# Refining a minibinder against an SRPBCC family protein

The target is an SRPBCC family protein from a Geodermatophilaceae bacterium.

Target sequence: MRRLFGAAAVLGAGRLLLPSLVRLSSRSGVWDEEVALALPGDELVAGAGHVIDRAVTIPAPAATVWPWLVQLGKQRAGWYFPRWVELAIPRGRRGFRTVDPSLLDLVPGQRVPDWGPGDPQFEVAQIEPEQALVYLSLRQKSRNWTWPDPSDSLPEDVLAFSWALVLRPVDEAHCRLHLRLRMRTARERSPAMFFGGLFDWVTVALLFAGLRERVAR

Starting binder sequence: MDEEERKEDKETAKKQAKIFAKMVALIAKLNEKNKLNDEDIEDAIELLKAMKRVLEAFIAFFGDDDDDDTEDEKKILKAIKKALKKLEKREKKR

Here is the predicted structure of the unmutated complex.
């Protein structure tokens, strides 16, 4: 996750308000009670100082949405952009508009690639069919963002985060998709966290729009 | 925040702003050609609002630097505001 922008100077109170400004970039589409929920994977990253919660109501049952979450990813189904964005993307790089059954056999412990410097990896930490998919990612800067060697404690230069993709039923035709990212980094208080959160907001907003298109019939 | 970290943060933010510039240009082009449906327009407005906040924050945080290094970002912000105004007008007519 790369550094971005600081709203601190916009408010004129700068560094004293930085944690509050980071929090503003870290929530979209969620209710306070959703932010307060315990989700699968919340225990994976001890000392996570930055938490991002985003949610949307999808007009499809959880069973319909679930395979799209399982197949999501680099060198898998790709990222789900809405059609208007895809006009600027070569056809071979567009996210799938169908479910590929060969991508649905994801299991705990499996490593899948992510976008970013050093070709980083997610590891599947937990799968509850139609309810939750949880990833862990450890990216050590001194190892070109690859997974660190096993150790009793995380080195300081490791970016550690969990990413939980949770579905809750709303009714027979709708489900709630709730994404939570919990992150530990040496730079928790920097403006980069605020900028990263705003960039994540844009990319997840696009994902939600693209997913909505794909599940609509 | 030390000087090296500030420079790294600025460089990262400028790269992300360039991506936003491409998205704004795409939105403006598609709107001009009437290729956005009602749902696309709602989504584009929300995205433009988010990008506007990013560019405003960038300019406010880095705009006091002596090197006048925010001119591209100011231009992107103007394009965002222009696109947003046009899309909001179109939304009202529906």
């Amino acid at each position: 996750m790369r550094r971005l922008f600081g709203a601190a100077a916009v408010l004129g109170a700068g560094r004293l308000l930085l944690p509050s400004l980071v929090r503003l970039s870290s929530r979209s589409g969620v209710w306070d009670e959703e932010v307060a929920l315990a989700l699968p994977g919340d225990e994976l990253v001890a000392g996570a100082g930055h938490v991002i919660d985003r949610a949307v109501t999808i007009p499809a049952p959880a069973a319909t949405v679930w395979p799209w979450l399982v197949q999501l990813g680099k060198q898998r189904a790709g990222w789900y952009f809405p059609r208007w964005v895809e006009l600027a993307i070569p056809r071979g790089r567009r996210g799938f508009r169908t479910v590929d059954p060969s991508l649905l056999d994801l299991v705990p412990g499996q490593r899948v690639p992510d976008w970013g410097p050093g070709d980083p990896q997610f590891e599947v930490a937990q799968i509850e069919p139609e309810q939750a998919l949880v990833y862990l990612s450890l990216r050590q800067k001194s190892r070109n963002w690859t997974w660190p060697d096993p150790s009793d404690s995380l080195p300081e230069d490791v970016l550690a985060f969990s990413w939980a993709l949770v579905l809750r039923p709303v009714d027979e035709a709708h489900c709630r998709l709730h994404l939570r990212l919990r992150m530990r980094t040496a730079r928790e208080r920097s403006p980069a966290m605020f900028f990263g959160g705003l960039f994540d907001w844009v990319t997840v907003a696009l994902l939600f729009a693209g997913l909505r298109e794909r599940v609509a019939r | 925040m030390d000087e090296e970290e500030r420079k790294e943060d600025k460089e990262t933010a400028k790269k992300q702003a360039k991506i936003f510039a491409k998205m704004v240009a795409l939105i403006a082009k598609l709107n001009e050609k009437n290729k956005l449906n009602d749902e696309d327009i709602e989504d584009a407005i929300e995205l433009l609002k988010a990008m506007k906040r990013v560019l405003e924050a960038f300019i406010a945080f880095f705009g006091d630097d002596d090197d006048d290094d925010t001119e591209d970002e100011k231009k992107i912000l103007k394009a965002i505001k222009k696109a947003l105004k046009k899309l909001e007008k179109r939304e009202k007519k529906r």

Nothing here has been measured: all structures and all effects on binding are a model's predictions.

## Step 1: Position 57

What happens with A to L at position 57, in the binder's second helix?

Predicted binding is essentially unchanged, and the starting design remains the parent. The alanine only grazes the target's F194 and F195, whereas leucine rests against its L21 and F194. However, the binder shifts and its L26 loses the target's V85, which may cancel the local gain.

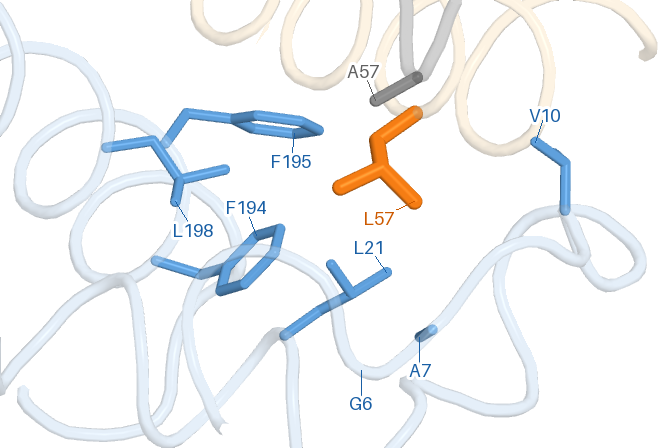
A to L at position 57 near the target's L21, F194 and F195, with the old side chain gray, the new one orange and target residues blue. The close-ups each come from a single predicted structure, whose polar contacts are dashed; the text counts only contacts that most of the models share.

## Step 2: Positions 39 and 60

How does the binder fare with E to W at position 39 and A to K at position 60?

It ranks worse, so the parent stays. In the second helix, the parent's E39 forms a salt bridge with the target's R212, and its A60 touches the target's A9. Tryptophan cannot make that bridge, and lysine brings charge to a small nonpolar contact. Either could matter, but the variant cannot be placed reliably on the target.

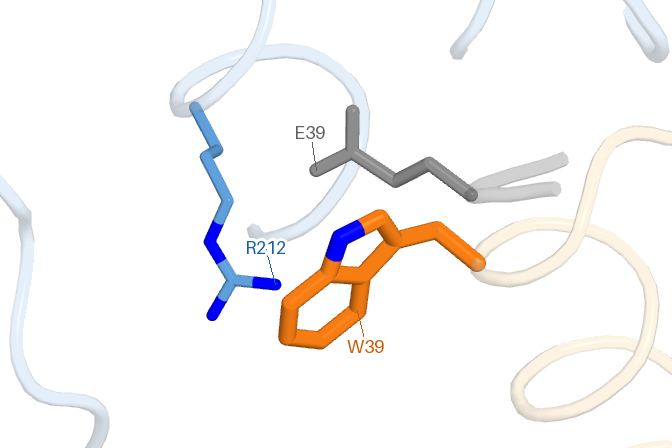
E to W at position 39, with the target's R212.

## Step 3: Position 5

What does E to K at position 5, early in the first helix, do?

The modelled interaction gets weaker, and the substitution is dropped. The binder's E5 lies against the target's R187, so a lysine there would put like charges together. Repulsion is plausible, though no dependable model of the complex emerges to confirm it.

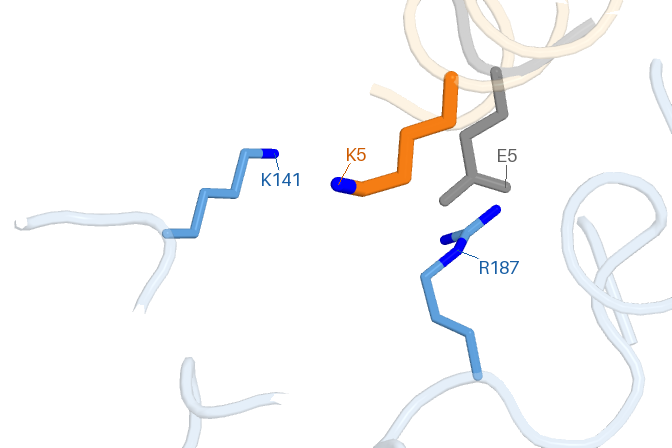
E to K at position 5, with the target's K141 and R187.

## Step 4: Position 47

What follows from L to V at position 47, in the second helix?

Predicted affinity increases greatly, and this variant becomes the parent. Leucine touches the target's W84, V202 and L206, while valine keeps only L206. The binder repositions, bringing its D43 against the target's A209 and its A44 against W84, although its I19, M23 and L26 lose contacts. The shorter side chain may let the helix settle more comfortably, making fit more important than size.

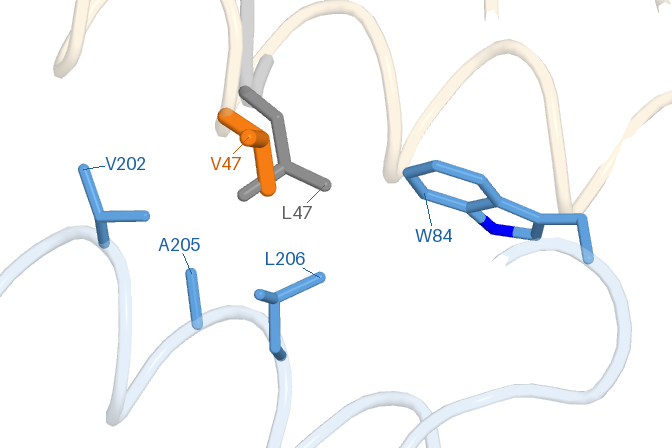
L to V at position 47, among the target's W84, V202, A205 and L206.

## Step 5: Position 5

What is the effect of E to P at position 5?

The substitution is predicted to weaken binding sharply and is not kept. Proline hardly reaches the target's R187, where glutamate rested, and the binder's I19 regaining the target's F199 does not compensate. Like lysine, proline removes an acid from a basic neighbourhood, and it may also disturb the start of the helix.

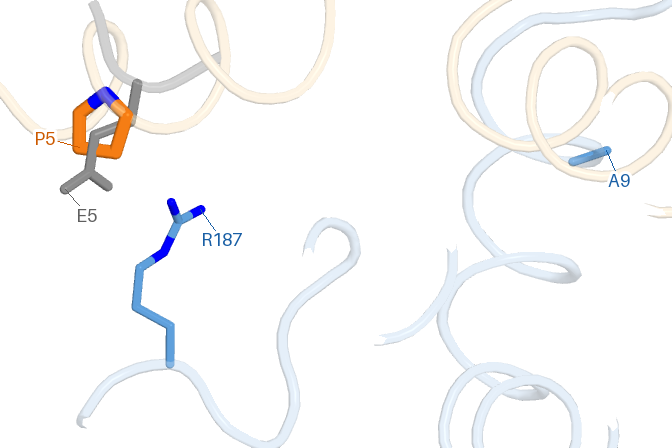
E to P at position 5, with the target's A9 and R187.

## Step 6: Positions 9 and 30

What comes of D to N at position 9 together with L to P at position 30?

The pair ranks far worse, leaving the parent in place. Both sit in the first helix. The binder's N9 trades a salt bridge with the target's R187 for hydrogen bonds to S190 and the A192 backbone. Its P30 touches the target's A88 instead of W84 and L87. The binder also moves, and its E39 no longer lies against the target's R212. Proline may distort the helix, but the two effects cannot be separated.

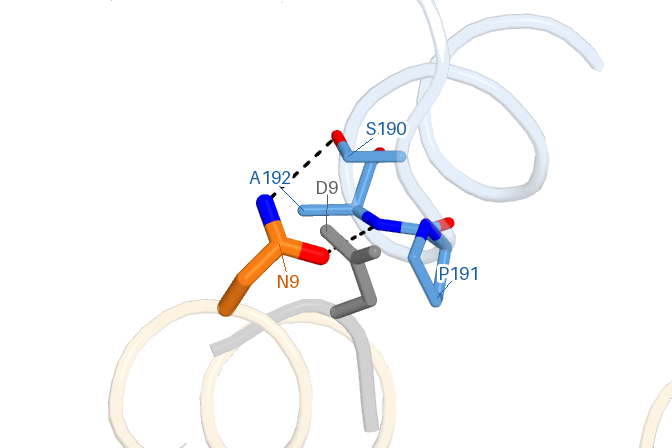
D to N at position 9 near the target's S190, P191 and A192, with the old binder laid onto the new pose.

## Step 7: Positions 40 and 57

How does the second helix respond to D to E at position 40 and A to P at position 57?

Predicted binding is improved, and both substitutions carry forward. The binder's longer E40 forms a salt bridge with the target's R83, while staying against W84 and near the like-charged E213. Its P57 touches the target's L24, where alanine touched F194. As the binder shifts, its Q16, I19 and F20 gain hydrophobic partners, while F20, F61 and F62 lose others. The bridge is an appealing explanation, but neither substitution is tested alone.

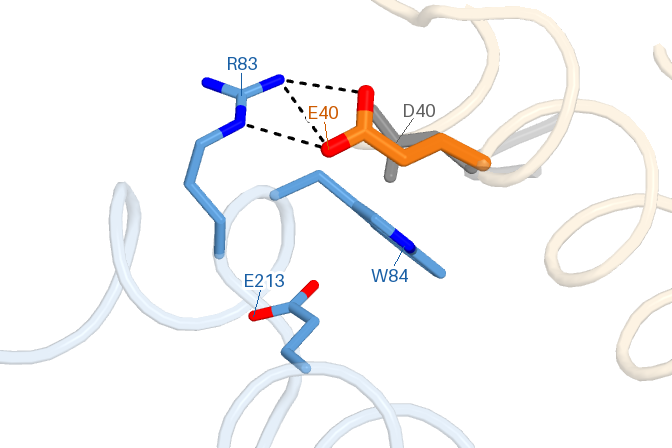
D to E at position 40, with the target's R83, W84 and E213.

## Step 8: Positions 40 and 53

What results from E to Q at position 40 with R to T at position 53?

Predicted affinity decreases steeply, so neither is retained. The binder's neutral Q40 still touches the target's W84 but has no salt bridge with R83, and the backbone hydrogen bond from the binder's K35 to R83 disappears too. Further along the second helix, T53 contacts the target's W201 as arginine did. This suggests that the hold on R83 matters, though threonine may share the blame.

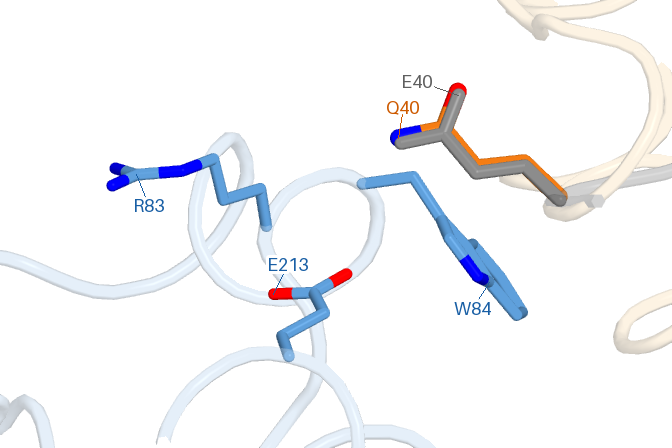
E to Q at position 40, with the target's R83, W84 and E213.

## Step 9: Positions 46 and 51

What about E to Q at position 46 and M to L at position 51, both in the second helix?

The modelled interaction gets much weaker, and the parent stands. The binder's E46 just brushes the target's A205, and Q46 has no lasting contact. Its L51 adds the target's L198 to the V202 that methionine touched. Elsewhere, the binder's M23 loses the target's V85, and its V47 loses L206. Branched leucine may disturb neighbouring packing, but the contacts leave the size of the drop unexplained.

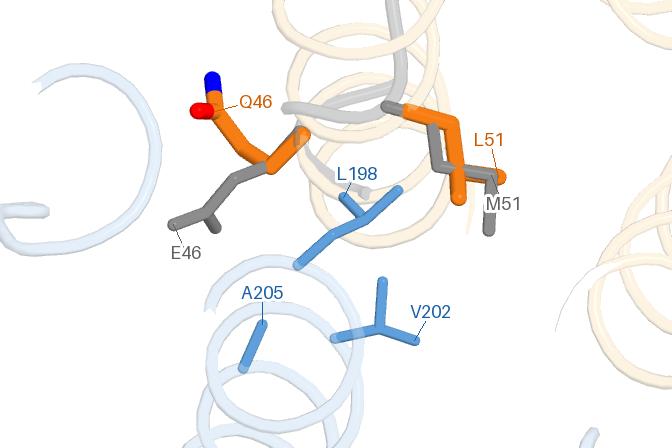
M to L at position 51 and E to Q at position 46, with the target's L198, V202 and A205.

## Step 10: Positions 54 and 73

Where does V to I at position 54, combined with E to M at position 73, leave the design?

Predicted binding is greatly reduced, and both are discarded. The binder's V54 nestles among the target's F194, L198 and W201, but isoleucine retains only L198. In the third helix, M73 gives up the contact glutamate made with the target's F195. The binder's M23 also loses the target's W84 and V85, and its P57 loses L24. Isoleucine may be too large here, although its effect is not isolated.

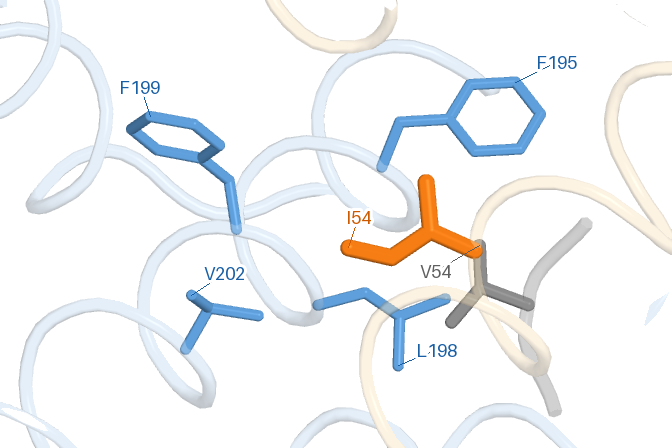
V to I at position 54, with the target's F195, L198, F199 and V202 and the old binder laid onto the new pose.

## Step 11: Positions 36 and 50

What happens with L to F at position 36 and A to D at position 50?

The variant ranks far worse and is set aside. In the parent, the loop residue L36 leans on the target's W84, and A50 in the second helix faces the target's W201. Phenylalanine could crowd the first site, and aspartate could bury a charge at the second. Both ideas are tentative, since the variant's placement is uncertain.

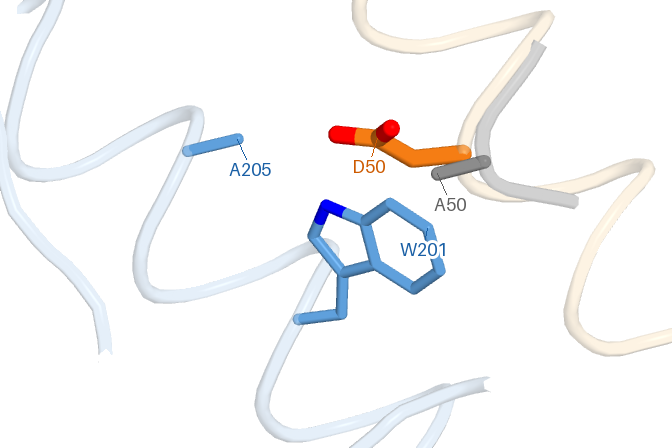
A to D at position 50 near the target's W201 and A205, with the variant laid onto the earlier design's pose.

## Step 12: Positions 5 and 44

How does this parent take E to K at position 5 alongside A to E at position 44?

Predicted affinity decreases markedly, so the parent is kept. Its E5 now forms a salt bridge with the target's K141, which lysine cannot preserve. Its A44, in the second helix, lightly touches the target's W84 and may have little room for glutamate. No trustworthy arrangement emerges, and although the result agrees with step 3, either substitution could contribute.

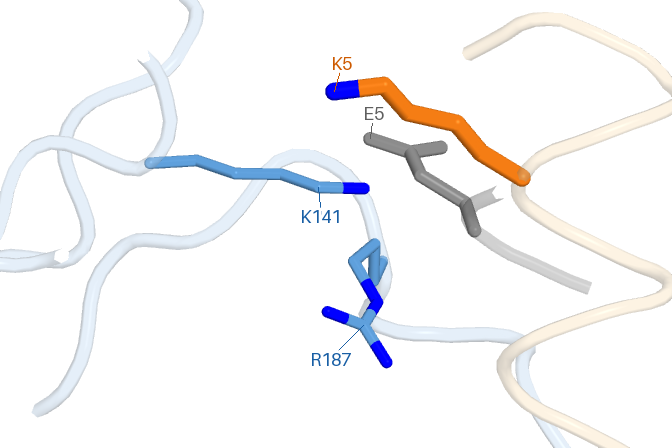
E to K at position 5 near the target's K141 and R187, with the variant laid onto the earlier design's pose.

## Step 13: Position 34

What does N to Y at position 34, in the loop after the first helix, do?

It is predicted to weaken binding severely and is not adopted. The binder's N34 has no persistent target contact, and the variant cannot be positioned with confidence, so contacts offer no explanation. Asparagine often suits tight turns and may be shaping this loop.

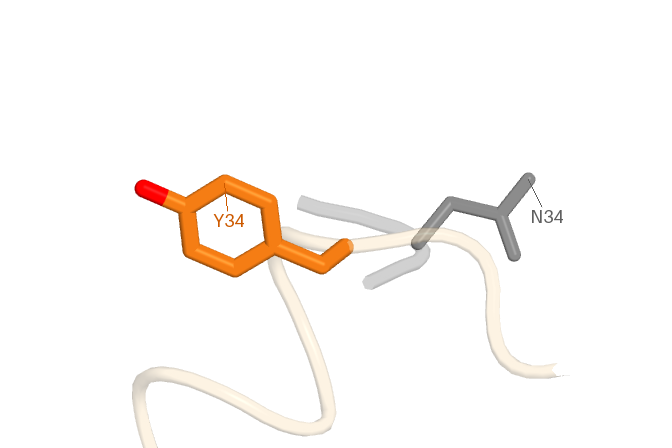
N to Y at position 34, with the variant laid onto the earlier design's pose and no target residue close enough to draw.

## Step 14: Positions 20 and 61

What follows from F to L at position 20 and F to I at position 61?

The modelled interaction gets stronger, making this the new parent. In the first helix, L20 keeps the target's L198 and F199 and adds V202. In the second, I61 retains the target's L17 and L21. The binder's D9 exchanges its bridge with the target's R187 for hydrogen bonds to S190 and the A192 backbone, while its Q16 loses F199 and its D43 loses A209. Smaller aliphatic side chains may seat better, but the credit belongs to the pair.

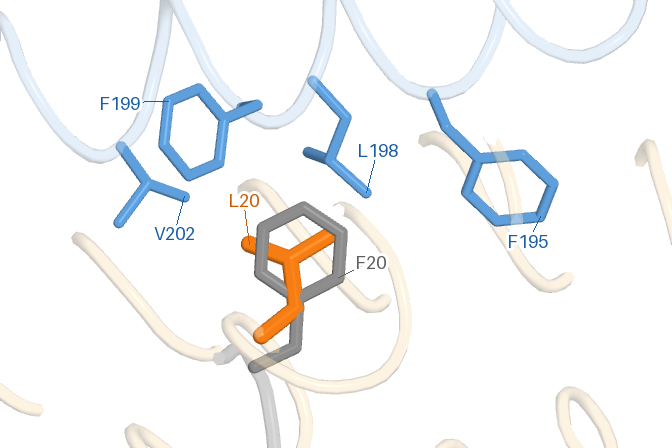
F to L at position 20, with the target's F195, L198, F199 and V202.

## Step 15: Position 34

How does N to Y at position 34 fare in this parent?

Predicted binding is again much reduced, and asparagine stays. As before, the binder's N34 makes no steady contact, and the tyrosine variant has no reliable placement. The repeat supports an indirect role, perhaps in the loop's shape, without establishing one.

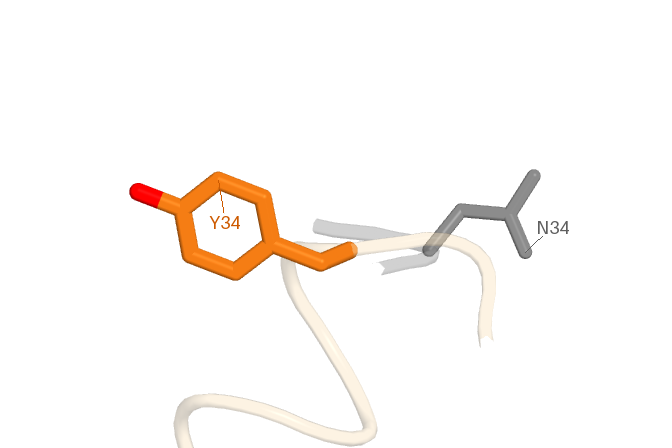
N to Y at position 34, with the variant laid onto the earlier design's pose and no target residue within drawing range.

## Step 16: Position 10

What is the effect of K to R at position 10, in the first helix?

Predicted affinity stays about the same, and the parent is retained. Neither side chain steadily engages the target and both are positively charged, which probably explains the tolerance.

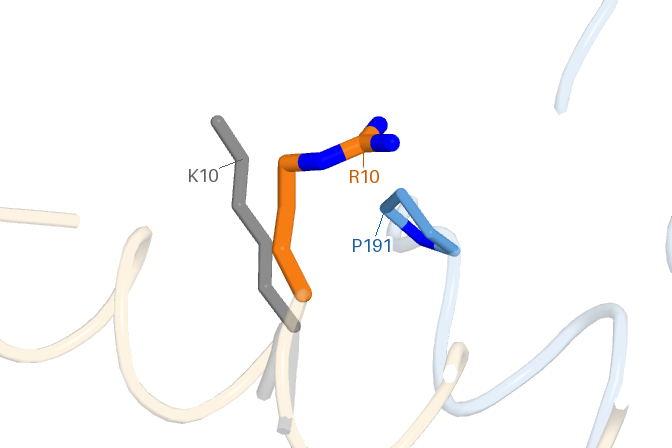
K to R at position 10, with the target's P191.

## What this target wants from a binder

The best design comes from step 14. It carries L20, E40, V47, P57 and I61, has a confidently modelled interface and ranks far better than the start.

Final binder sequence: MDEEERKEDKETAKKQAKILAKMVALIAKLNEKNKLNDEEIEDAIEVLKAMKRVLEPFIAIFGDDDDDDTEDEKKILKAIKKALKKLEKREKKR

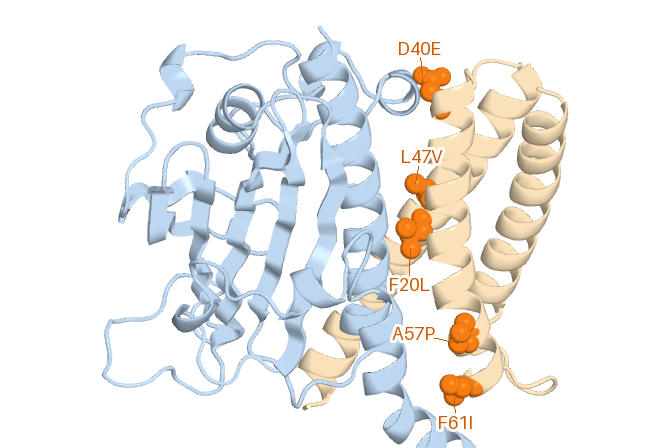
The whole final complex, with the target pale blue, the binder pale orange and side chains that differ from the start as orange spheres.

The predictions favor a hydrophobic face of carefully sized side chains. The binder's L20, V47, A50, M51 and V54 cover the target's helix around L198, W201, V202 and L206. Its M23, L26, I27, L30 and L36 gather around the target's W84. Its A13, A17 and F58 meet the target's F195, while P57, I61 and F62 cover the patch around the target's L21 and L24. Valine rather than leucine at 47 is the only gain traced to a single substitution.

At the edges, the predictions favor acidic binder residues: E5 for the target's K141, E40 for R83, and E39 and D43 for R212. The binder's D9 supplies hydrogen bonds to the target's S190 and A192.

They disfavor lysine or proline at binder position 5 and tyrosine at 34. On the less certain evidence of paired substitutions, they also caution against removing the acids at 39 and 40, placing charge at 44 or 50, enlarging 36 or 54, and putting leucine at 51 or proline at 30.